A loop proline, followed directly by an aspartate, marked one end of the binding site on the ATP synthase epsilon chain from Candidatus Peregrinibacteria. Beyond it lay hydrophobic side chains on the target's strands, bordered by charged residues.

Target sequence: MLRLEITTPDRPMFEGEVDSVSLPTPQGEITILPHHIPLISIVSPGAITIRQKGSEQLLAVSRGVIEVDGKTIRVMVDTADRADELQEEAILKAKAEAEKLQREKREDREGFAEATAILERELARLHVVRRRRGGRRSVPTPGSGE

Starting minibinder, 71 residues: QSEEEEFLKVFRKFLDMLEKMFRKRKPSEDALEEFRKFLEIFRRIFKLWRSRKITPEEAQELFEKFVEEFQ

Computed backbone of the complex, before any changes:
């Protein structure tokens, strides 16, 4: 059993016992299971998947850090959103604005990087909201259970 | 409001520093131990901040002090 703590500067997002947690890193998605060796890594923008007793919870996260220490996993991210807090229409609007800003700042190195970070956050949020909706579709999609 | 933004900028600078170090090479065990200490301090300050037990200025001062000692 693992203890998981996910926080942002503004609020605690999750605290509790979990079976596993999956999260994005610069080297790819990793999954932390019980007895994982100690680890410190960057968390990339994307989805964190929290697994408890056969259920899953999704969080859309921005950049952060993970620390694994024995039986405890501590994650700190700049921003985090629960899947039920997200509205696809608002995300698509914010994504389009970030893409426009990215184009406008293409010769401003710092501005381009900032716009890219916003875009990555919105893409992570979009992925999470669509993954949640995938479980509610009215017509089954052949071949995939996700 | 301006103080809250400066506080968050300190956390983001810390993430930038970590990213640069991990991008090039796996840190030594000594460096990892220092990172663990800083991460614990950030977690404590986040908790105080969320509970409104410290001001944004106090949180920023604590972060800046520890970042200086890390370097």
């Amino acid at each position: 059993m693992l203890r998981l703590e996910i926080t942002t500067p503004d609020r605690p997002m999750f605290e509790g016992e979990v079976d596993s947690v999956s999260l994005p890193t610069p080297q790819g998605e990793i999954t932390i299971l019980p007895h994982h060796i100690p680890l410190i890594s960057i968390v990339s923008p994307g989805a964190i998947t929290i697994r408890q007793k056969g259920s899953e919870q999704l969080l859309a996260v921005s950049r952060g850090v993970i620390e694994v220490d024995g039986k405890t996993i501590r994650v700190m991210v700049d921003t985090a959103d629960r899947a039920d807090e997200l509205q696809e229409e608002a995300i698509l609007k914010a994504k389009a604005e970030a893409e426009k800003l990215q184009r406008e700042k293409r010769e401003d190195r710092e501005g381009f990087a900032e716009a890219t970070a916003i875009l990555e956050r919105e893409l992570a949020r979009l992925h999470v909201v669509r993954r949640r909706r995938g479980g509610r579709r009215s017509v089954p999609t052949p071949g995939s259970g996700e | 409001q301006s103080e809250e933004e400066e506080f968050l900028k300190v956390f983001r600078k810390f993430l930038d520093m970590l990213e640069k170090m991990f991008r090039k090479r796996k840190p030594s065990e000594d460096a990892l131990e220092e990172f663990r200490k800083f991460l614990e301090i950030f977690r404590r300050i986040f908790k105080l901040w969320r509970s409104r037990k410290i001001t944004p200025e106090e949180a920023q001062e604590l972060f800046e002090k520890f970042v200086e000692e890390f370097q």

All structures and binding effects described here were predicted by computation, and none was measured in an experiment.

The starting binder laid two helices across target Pro9, Met76, Val65 and Ile40, with salt bridges to target Arg63, Glu67 and Asp78. Each design was made from, and compared with, the best sequence found up to that point, called the parent sequence.

The first design, L39Y, replaced a leucine in binder helix 2 that rested against target Ile40, Val65, Glu67 and Met76. The result was a predicted loss. The binder could not be placed reliably on the target, so no new contacts could be assigned; tyrosine may have been too bulky for the space.

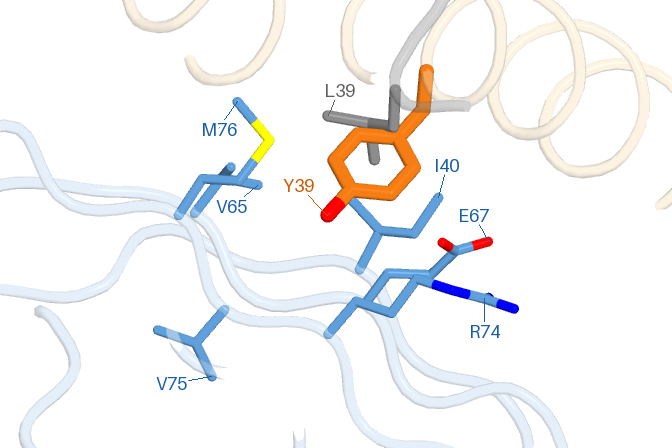
L39Y beside target Ile40, Val65, Glu67 and Met76, with the old side chain in gray, the new one in orange and target residues in blue. Each close-up shows one of several predicted models, with close polar atoms joined by dashes; a bond that most other predictions lack is treated as absent in the text.

F46M changed a helix 2 phenylalanine that contacted target Thr8, Pro9 and Met76. It produced a large predicted gain and became the parent sequence. Methionine kept the same partners, while binder Phe14 reached target Met76 and binder Arg36 formed a salt bridge with target Glu67. A flexible side chain probably let both helices settle better than the rigid ring had.

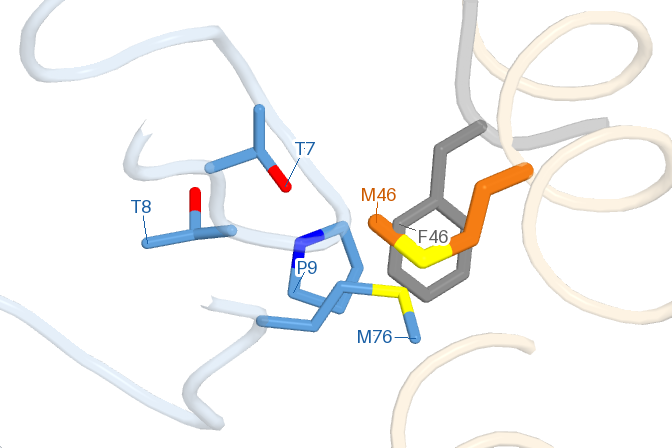
F46M with target Thr7, Thr8, Pro9 and Met76.

L8F/D16N altered helix 1, where Leu8 touched target Pro9 and Asp78, and Asp16 paired with target Arg63. A predicted loss followed. Phe8 added contact with target Asp10, Asn16 made a hydrogen bond in place of the salt bridge, and binder Phe14 left target Met76. Either the missing charge or the added bulk could have been responsible.

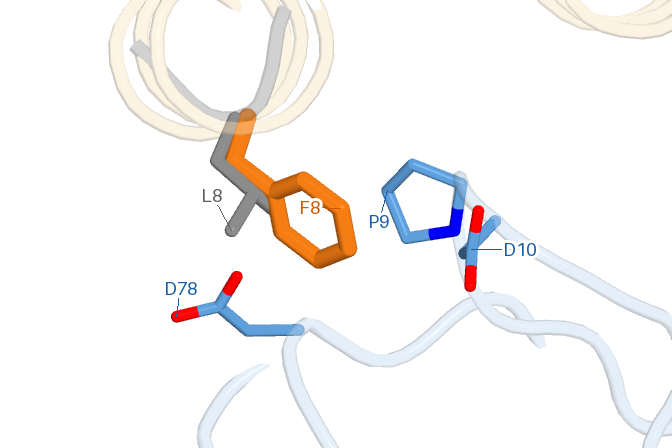
L8F with target Pro9, Asp10 and Asp78.

In L32F/L39D, both replaced helix 2 leucines had touched target Ile40, and Leu39 had also met Val65 and Glu67. The design showed a large predicted loss and yielded no reliable binding arrangement. A carboxylate between hydrophobic residues and target Glu67 was a plausible cause, although the effect of L32F could not be separated.

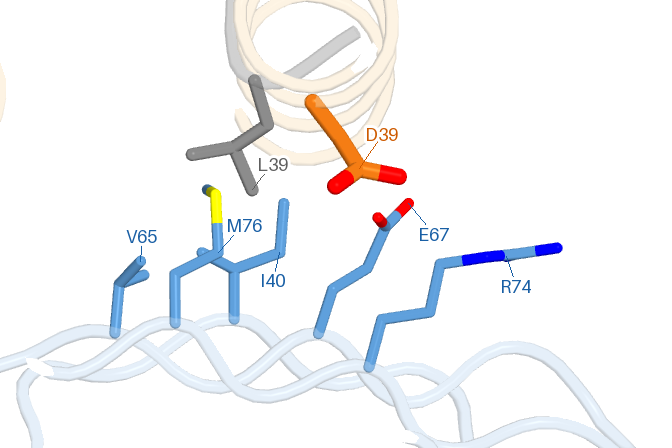
L39D, superimposed on the parent's pose, near target Ile40, Val65, Glu67 and Met76.

K20E reversed the charge of a helix 1 residue that had no persistent contact with the target. It gave a predicted gain and was carried forward. Glu20 also stayed clear of the target. Elsewhere, binder Arg36 gained a salt bridge to target Asp69, and binder Arg50 released target Asp10 and the Thr8 backbone. These contacts did not clearly explain the gain.

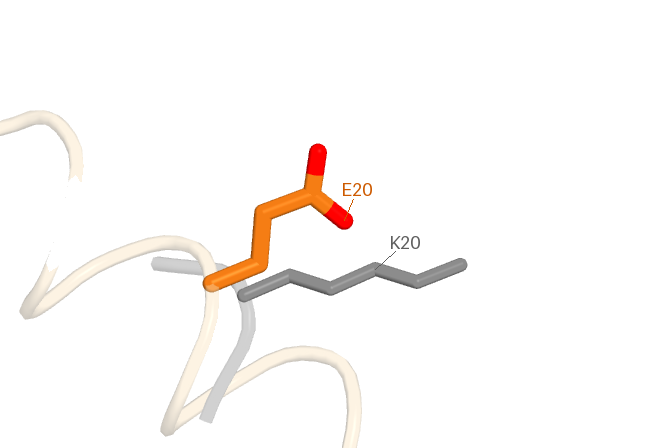
K20E, with no target residue near enough to be drawn.

R43N removed a helix 2 arginine that formed a salt bridge with target Glu67 and lay against Met76 and the like-charged Arg74. The predicted loss was large. Asn43 only grazed Met76, and binder Met46 lost contact with target Thr8. The arginine's reach and pairing with Glu67 apparently outweighed any repulsion from Arg74.

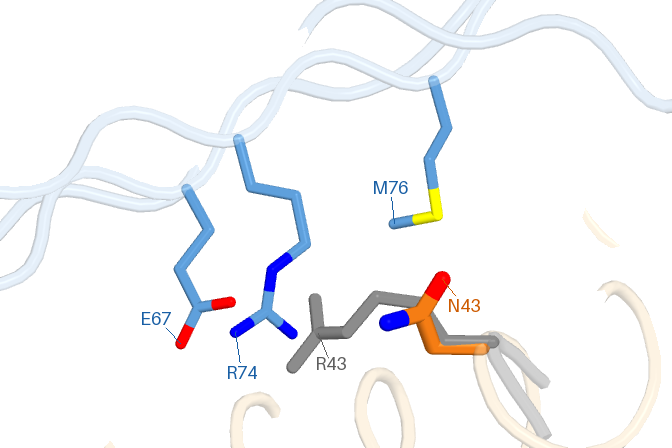
R43N with target Glu67, Arg74 and Met76.

E4R/L8K added positive charge early in helix 1, where Glu4 had brushed target Asp10 and Leu8 had rested on Pro9. This pair brought a predicted gain and entered the parent sequence. Lys8 kept the Pro9 contact and formed a salt bridge with Asp10, which Arg4 touched only lightly. A better charge match with this loop was the likely reason, though neither mutation was tested alone.

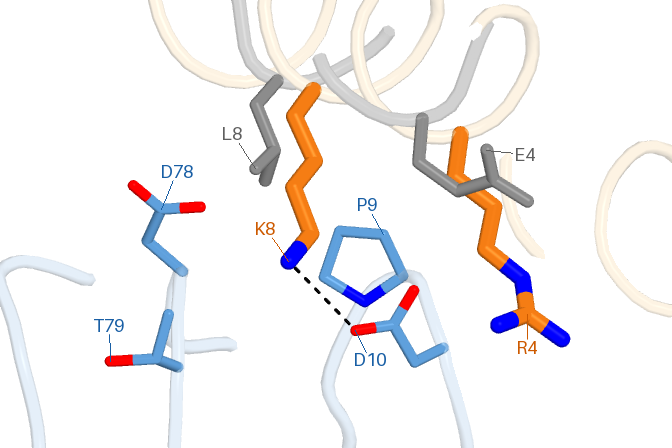
E4R/L8K with target Pro9, Asp10, Asp78 and Thr79.

L15N placed an amide in the middle of helix 1, where leucine had covered target Arg63, Gly64 and Val65. It led to a predicted loss. Asn15 made only marginal contact with that stretch, and binder Arg12 lost its salt bridge to target Asp78. The smaller, polar side chain presumably filled the space over the glycine less well.

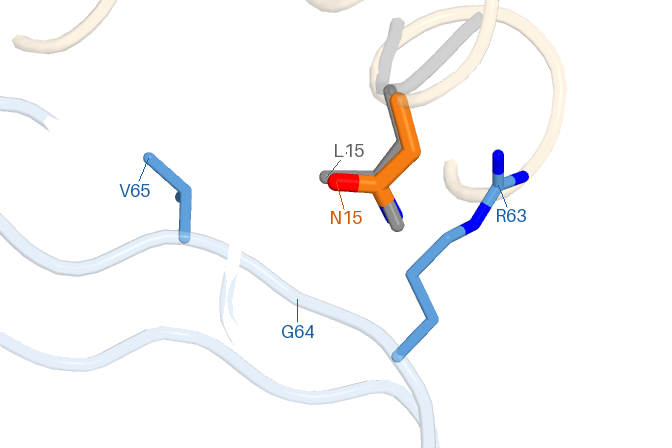
L15N with target Arg63, Gly64 and Val65.

F22L trimmed a residue late in helix 1 that had spanned target Ile40, Ser41 and Ile42. The outcome was a predicted gain, and the mutation was retained. Leu22 touched only Ser41, and some hydrophobic contacts elsewhere disappeared, but binder Lys8 now engaged both the side chain and the backbone of target Asp78. The smaller residue may have allowed the helix to shift toward these polar interactions.

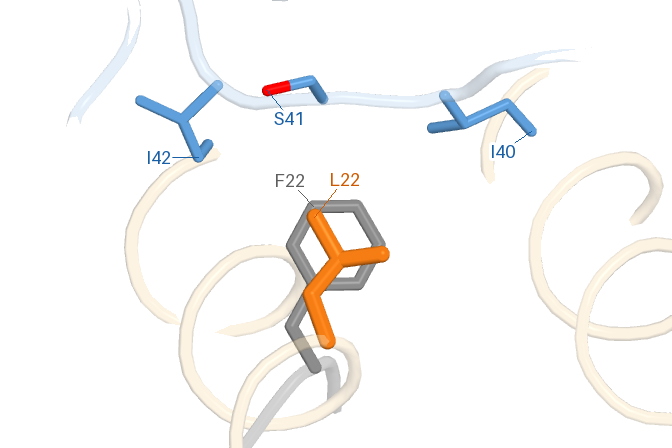
F22L with target Ile40, Ser41 and Ile42.

L18K put a charge in place of a helix 1 leucine that sat against target Val65. A large predicted loss resulted. Lys18 found no stable partner, and although binder Phe35 and Phe42 picked up contacts, binder Leu15 and Leu22 slipped off target Val65 and Ser41, respectively. The cost of burying a charge beside valine probably rearranged the interface.

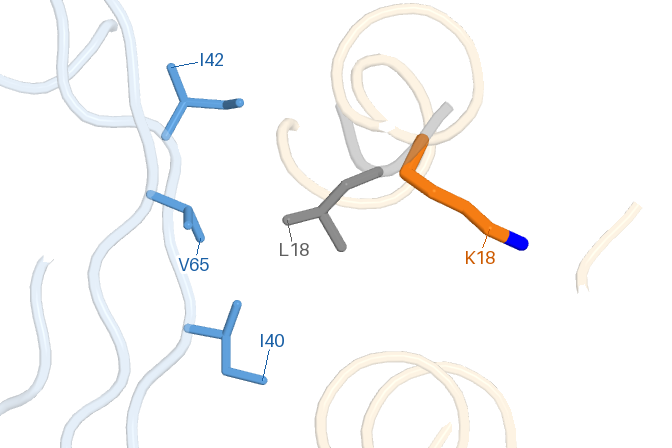
L18K with target Ile40, Ile42 and Val65.

F11G deleted the helix 1 ring that lay across target Met76, Val77 and Asp78. This caused a large predicted loss. Gly11 made no lasting contact, and binder Arg4 and Lys8 lost their packing against target Asp10 and Pro9. Glycine likely left a cavity and may also have destabilized the helix.

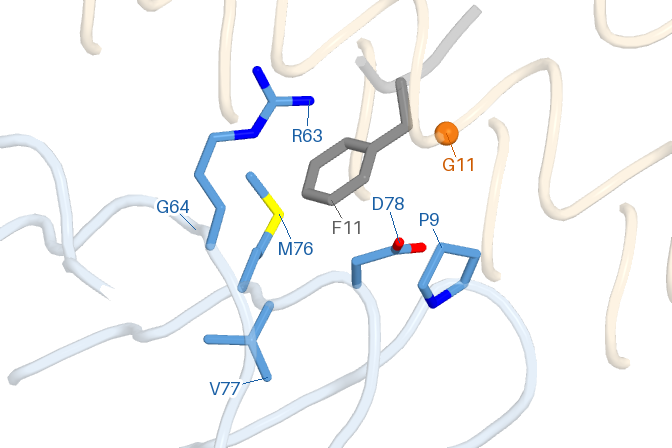
F11G with target Pro9, Met76, Val77 and Asp78.

R4K exchanged one basic residue for another at a binder position that by then formed a salt bridge with target Asp10. Predicted binding was essentially unchanged, and Arg4 stayed. Lys4 only skimmed Asp10, which suggested that this particular bridge added little, perhaps because binder Lys8 already paired with the same aspartate.

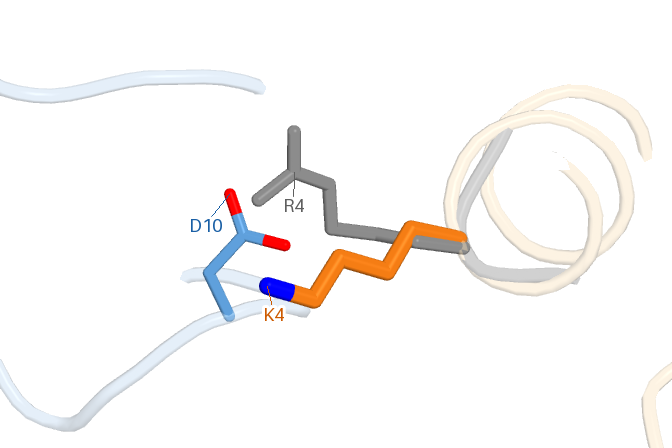
R4K with target Asp10.

R50K shortened a helix 2 side chain that leaned on target Pro9 and Arg11. The prediction showed neither a clear gain nor a loss, so the parent sequence was kept. Lys50 still touched Pro9 and formed hydrogen bonds with target Thr7 and the Thr8 backbone. The new contacts seemed to compensate for the one given up.

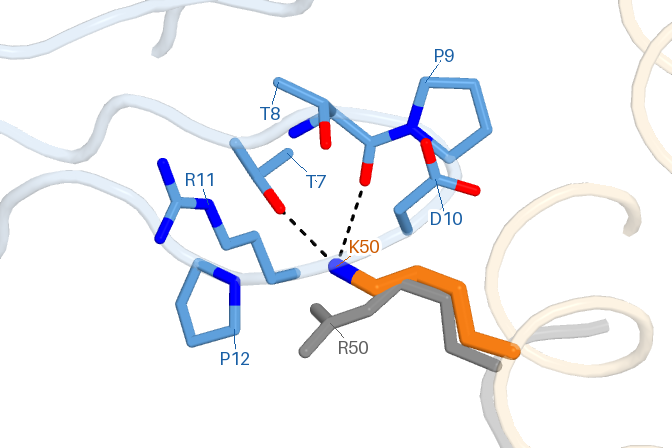
R50K with target Thr7, Thr8, Pro9 and Arg11.

F11R/R36Q involved both binder helices: Phe11 had covered target Met76, Val77 and Asp78, and Arg36 had paired with target Glu67. Together the mutations gave a large predicted loss. The new arginine touched target Pro9 and formed a salt bridge with Asp78 but no longer packed against Met76 or Val77, while Gln36 scarcely reached target Ile40 and Glu67. The new ion pair probably could not offset the combined loss of ring packing and other salt bridges, including that from binder Lys8 to target Asp10.

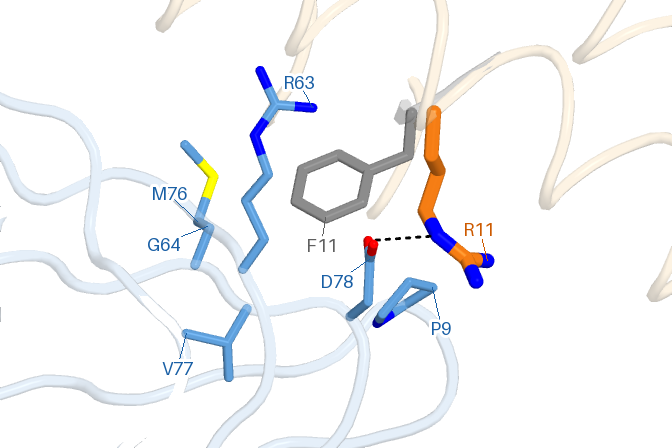
F11R with target Pro9, Met76, Val77 and Asp78.

L39N introduced a neutral polar residue where the binder's leucine contacted target Val65 and Glu67. Predicted binding stayed about level, and the mutation was not adopted. Asn39 formed a hydrogen bond with Glu67, and binder Phe14 and Phe42 came against target Met76. The position thus appeared to tolerate a compact amide, suggesting that bulk or negative charge, more than polarity, had been the difficulty there earlier.

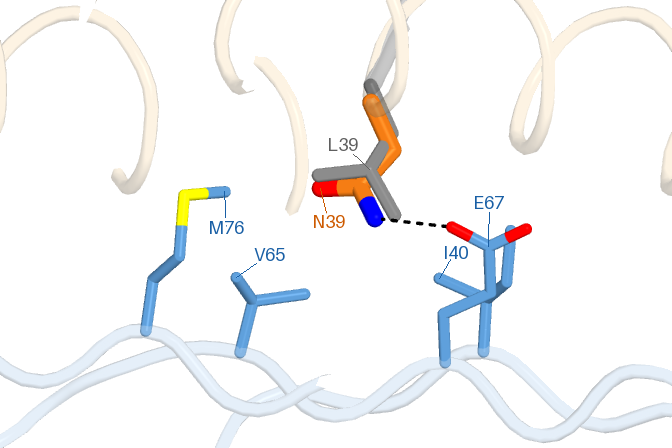
L39N with target Ile40, Val65, Glu67 and Met76.

L22W/R36W put tryptophans in place of binder Leu22, which touched target Ser41, and binder Arg36, the partner of target Glu67. The design suffered a large predicted loss. Trp22 covered target Ile40, Ser41 and Ile42, and Trp36 met target Leu39, Ile40, Glu67 and Asp69. However, the Arg36 salt bridge was gone and binder Lys8 let go of target Asp78. The rings may have displaced the binder, gaining surface contact at the expense of more useful polar interactions.

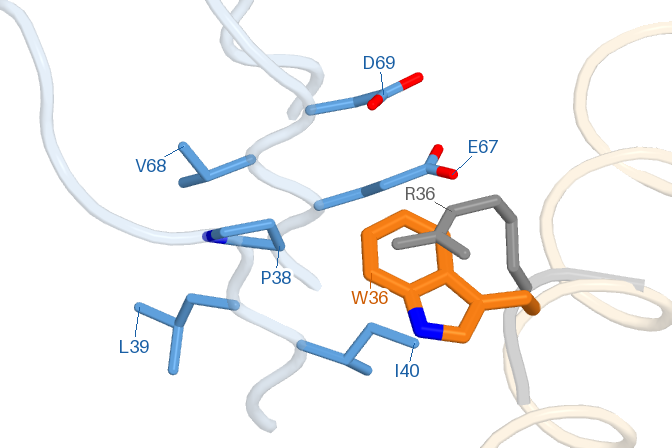
R36W with target Leu39, Ile40, Glu67 and Asp69.

F7D/D16Q changed helix 1 at Phe7, which lay on target Pro9, and at Asp16, which paired with target Arg63. There was a large predicted loss. Neither new residue held a contact, and binder Lys8 disengaged from target Asp78. Uncovering the proline and removing the salt bridge could each have contributed.

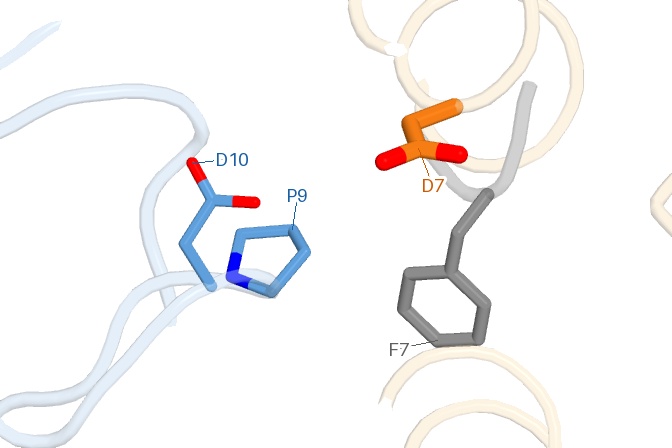
F7D with target Pro9 and Asp10.

F7K replaced the same binder ring over target Pro9, this time as a single mutation. It registered a predicted loss. Lys7 formed a salt bridge with target Asp10, but binder Lys8 lost its own bridge to that residue along with its Pro9 contact. The new charge apparently just took over an existing pairing while sacrificing nonpolar cover of the proline.

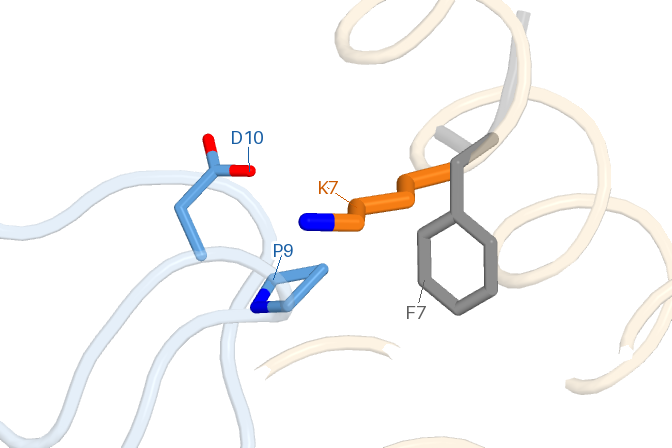
F7K with target Pro9 and Asp10.

The best design overall was E4R/L8K/K20E/F22L/F46M, which showed a large predicted gain over the starting binder and had a confidently modelled interface.

Final sequence: QSEREEFKKVFRKFLDMLEEMLRKRKPSEDALEEFRKFLEIFRRIMKLWRSRKITPEEAQELFEKFVEEFQ

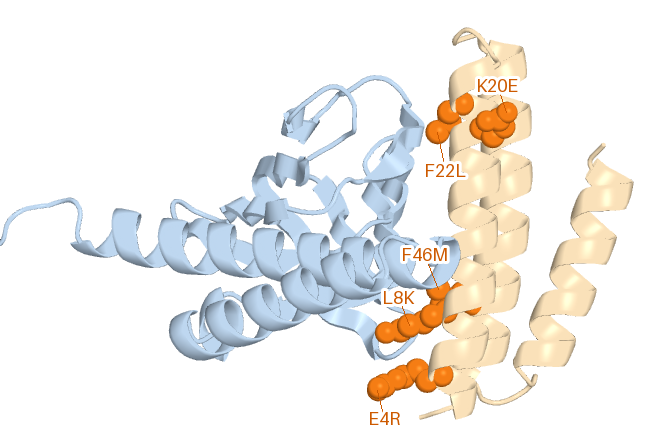
The final complex, with the target in pale blue, the binder in pale orange and side chains that differ from the start as orange spheres.

Taken together, the predictions favored a binder with a hydrophobic center of well-fitted side chains. On helix 1, this meant Phe7 on target Pro9, Phe11 over target Met76 to Asp78, and Leu15 and Leu18 around target Val65. Methionine was preferred to phenylalanine at binder position 46, as was leucine at position 22. Around this center, the favored designs matched the target's charges: basic residues at binder positions 4 and 8 near target Asp10, with Lys8 also reaching Asp78; binder Arg43 and Arg36 at target Glu67; and binder Asp16 and Glu19 at target Arg63. Of these, Arg43 had the most direct support, since Arg36 and Asp16 were changed only in combinations and Glu19 not at all. Glutamate was also preferred to lysine at binder position 20, for no evident reason at the interface.

Lysine and arginine served about equally at binder positions 4 and 50, as did leucine and asparagine at 39. The predictions disfavored the charged, polar or glycine replacements tried at positions 7, 11, 15 and 18, tyrosine at 39, and the combinations carrying aspartate at 39 or tryptophans at 22 and 36. New contacts tended not to improve predicted binding when they cost the binder its central packing or established salt bridges.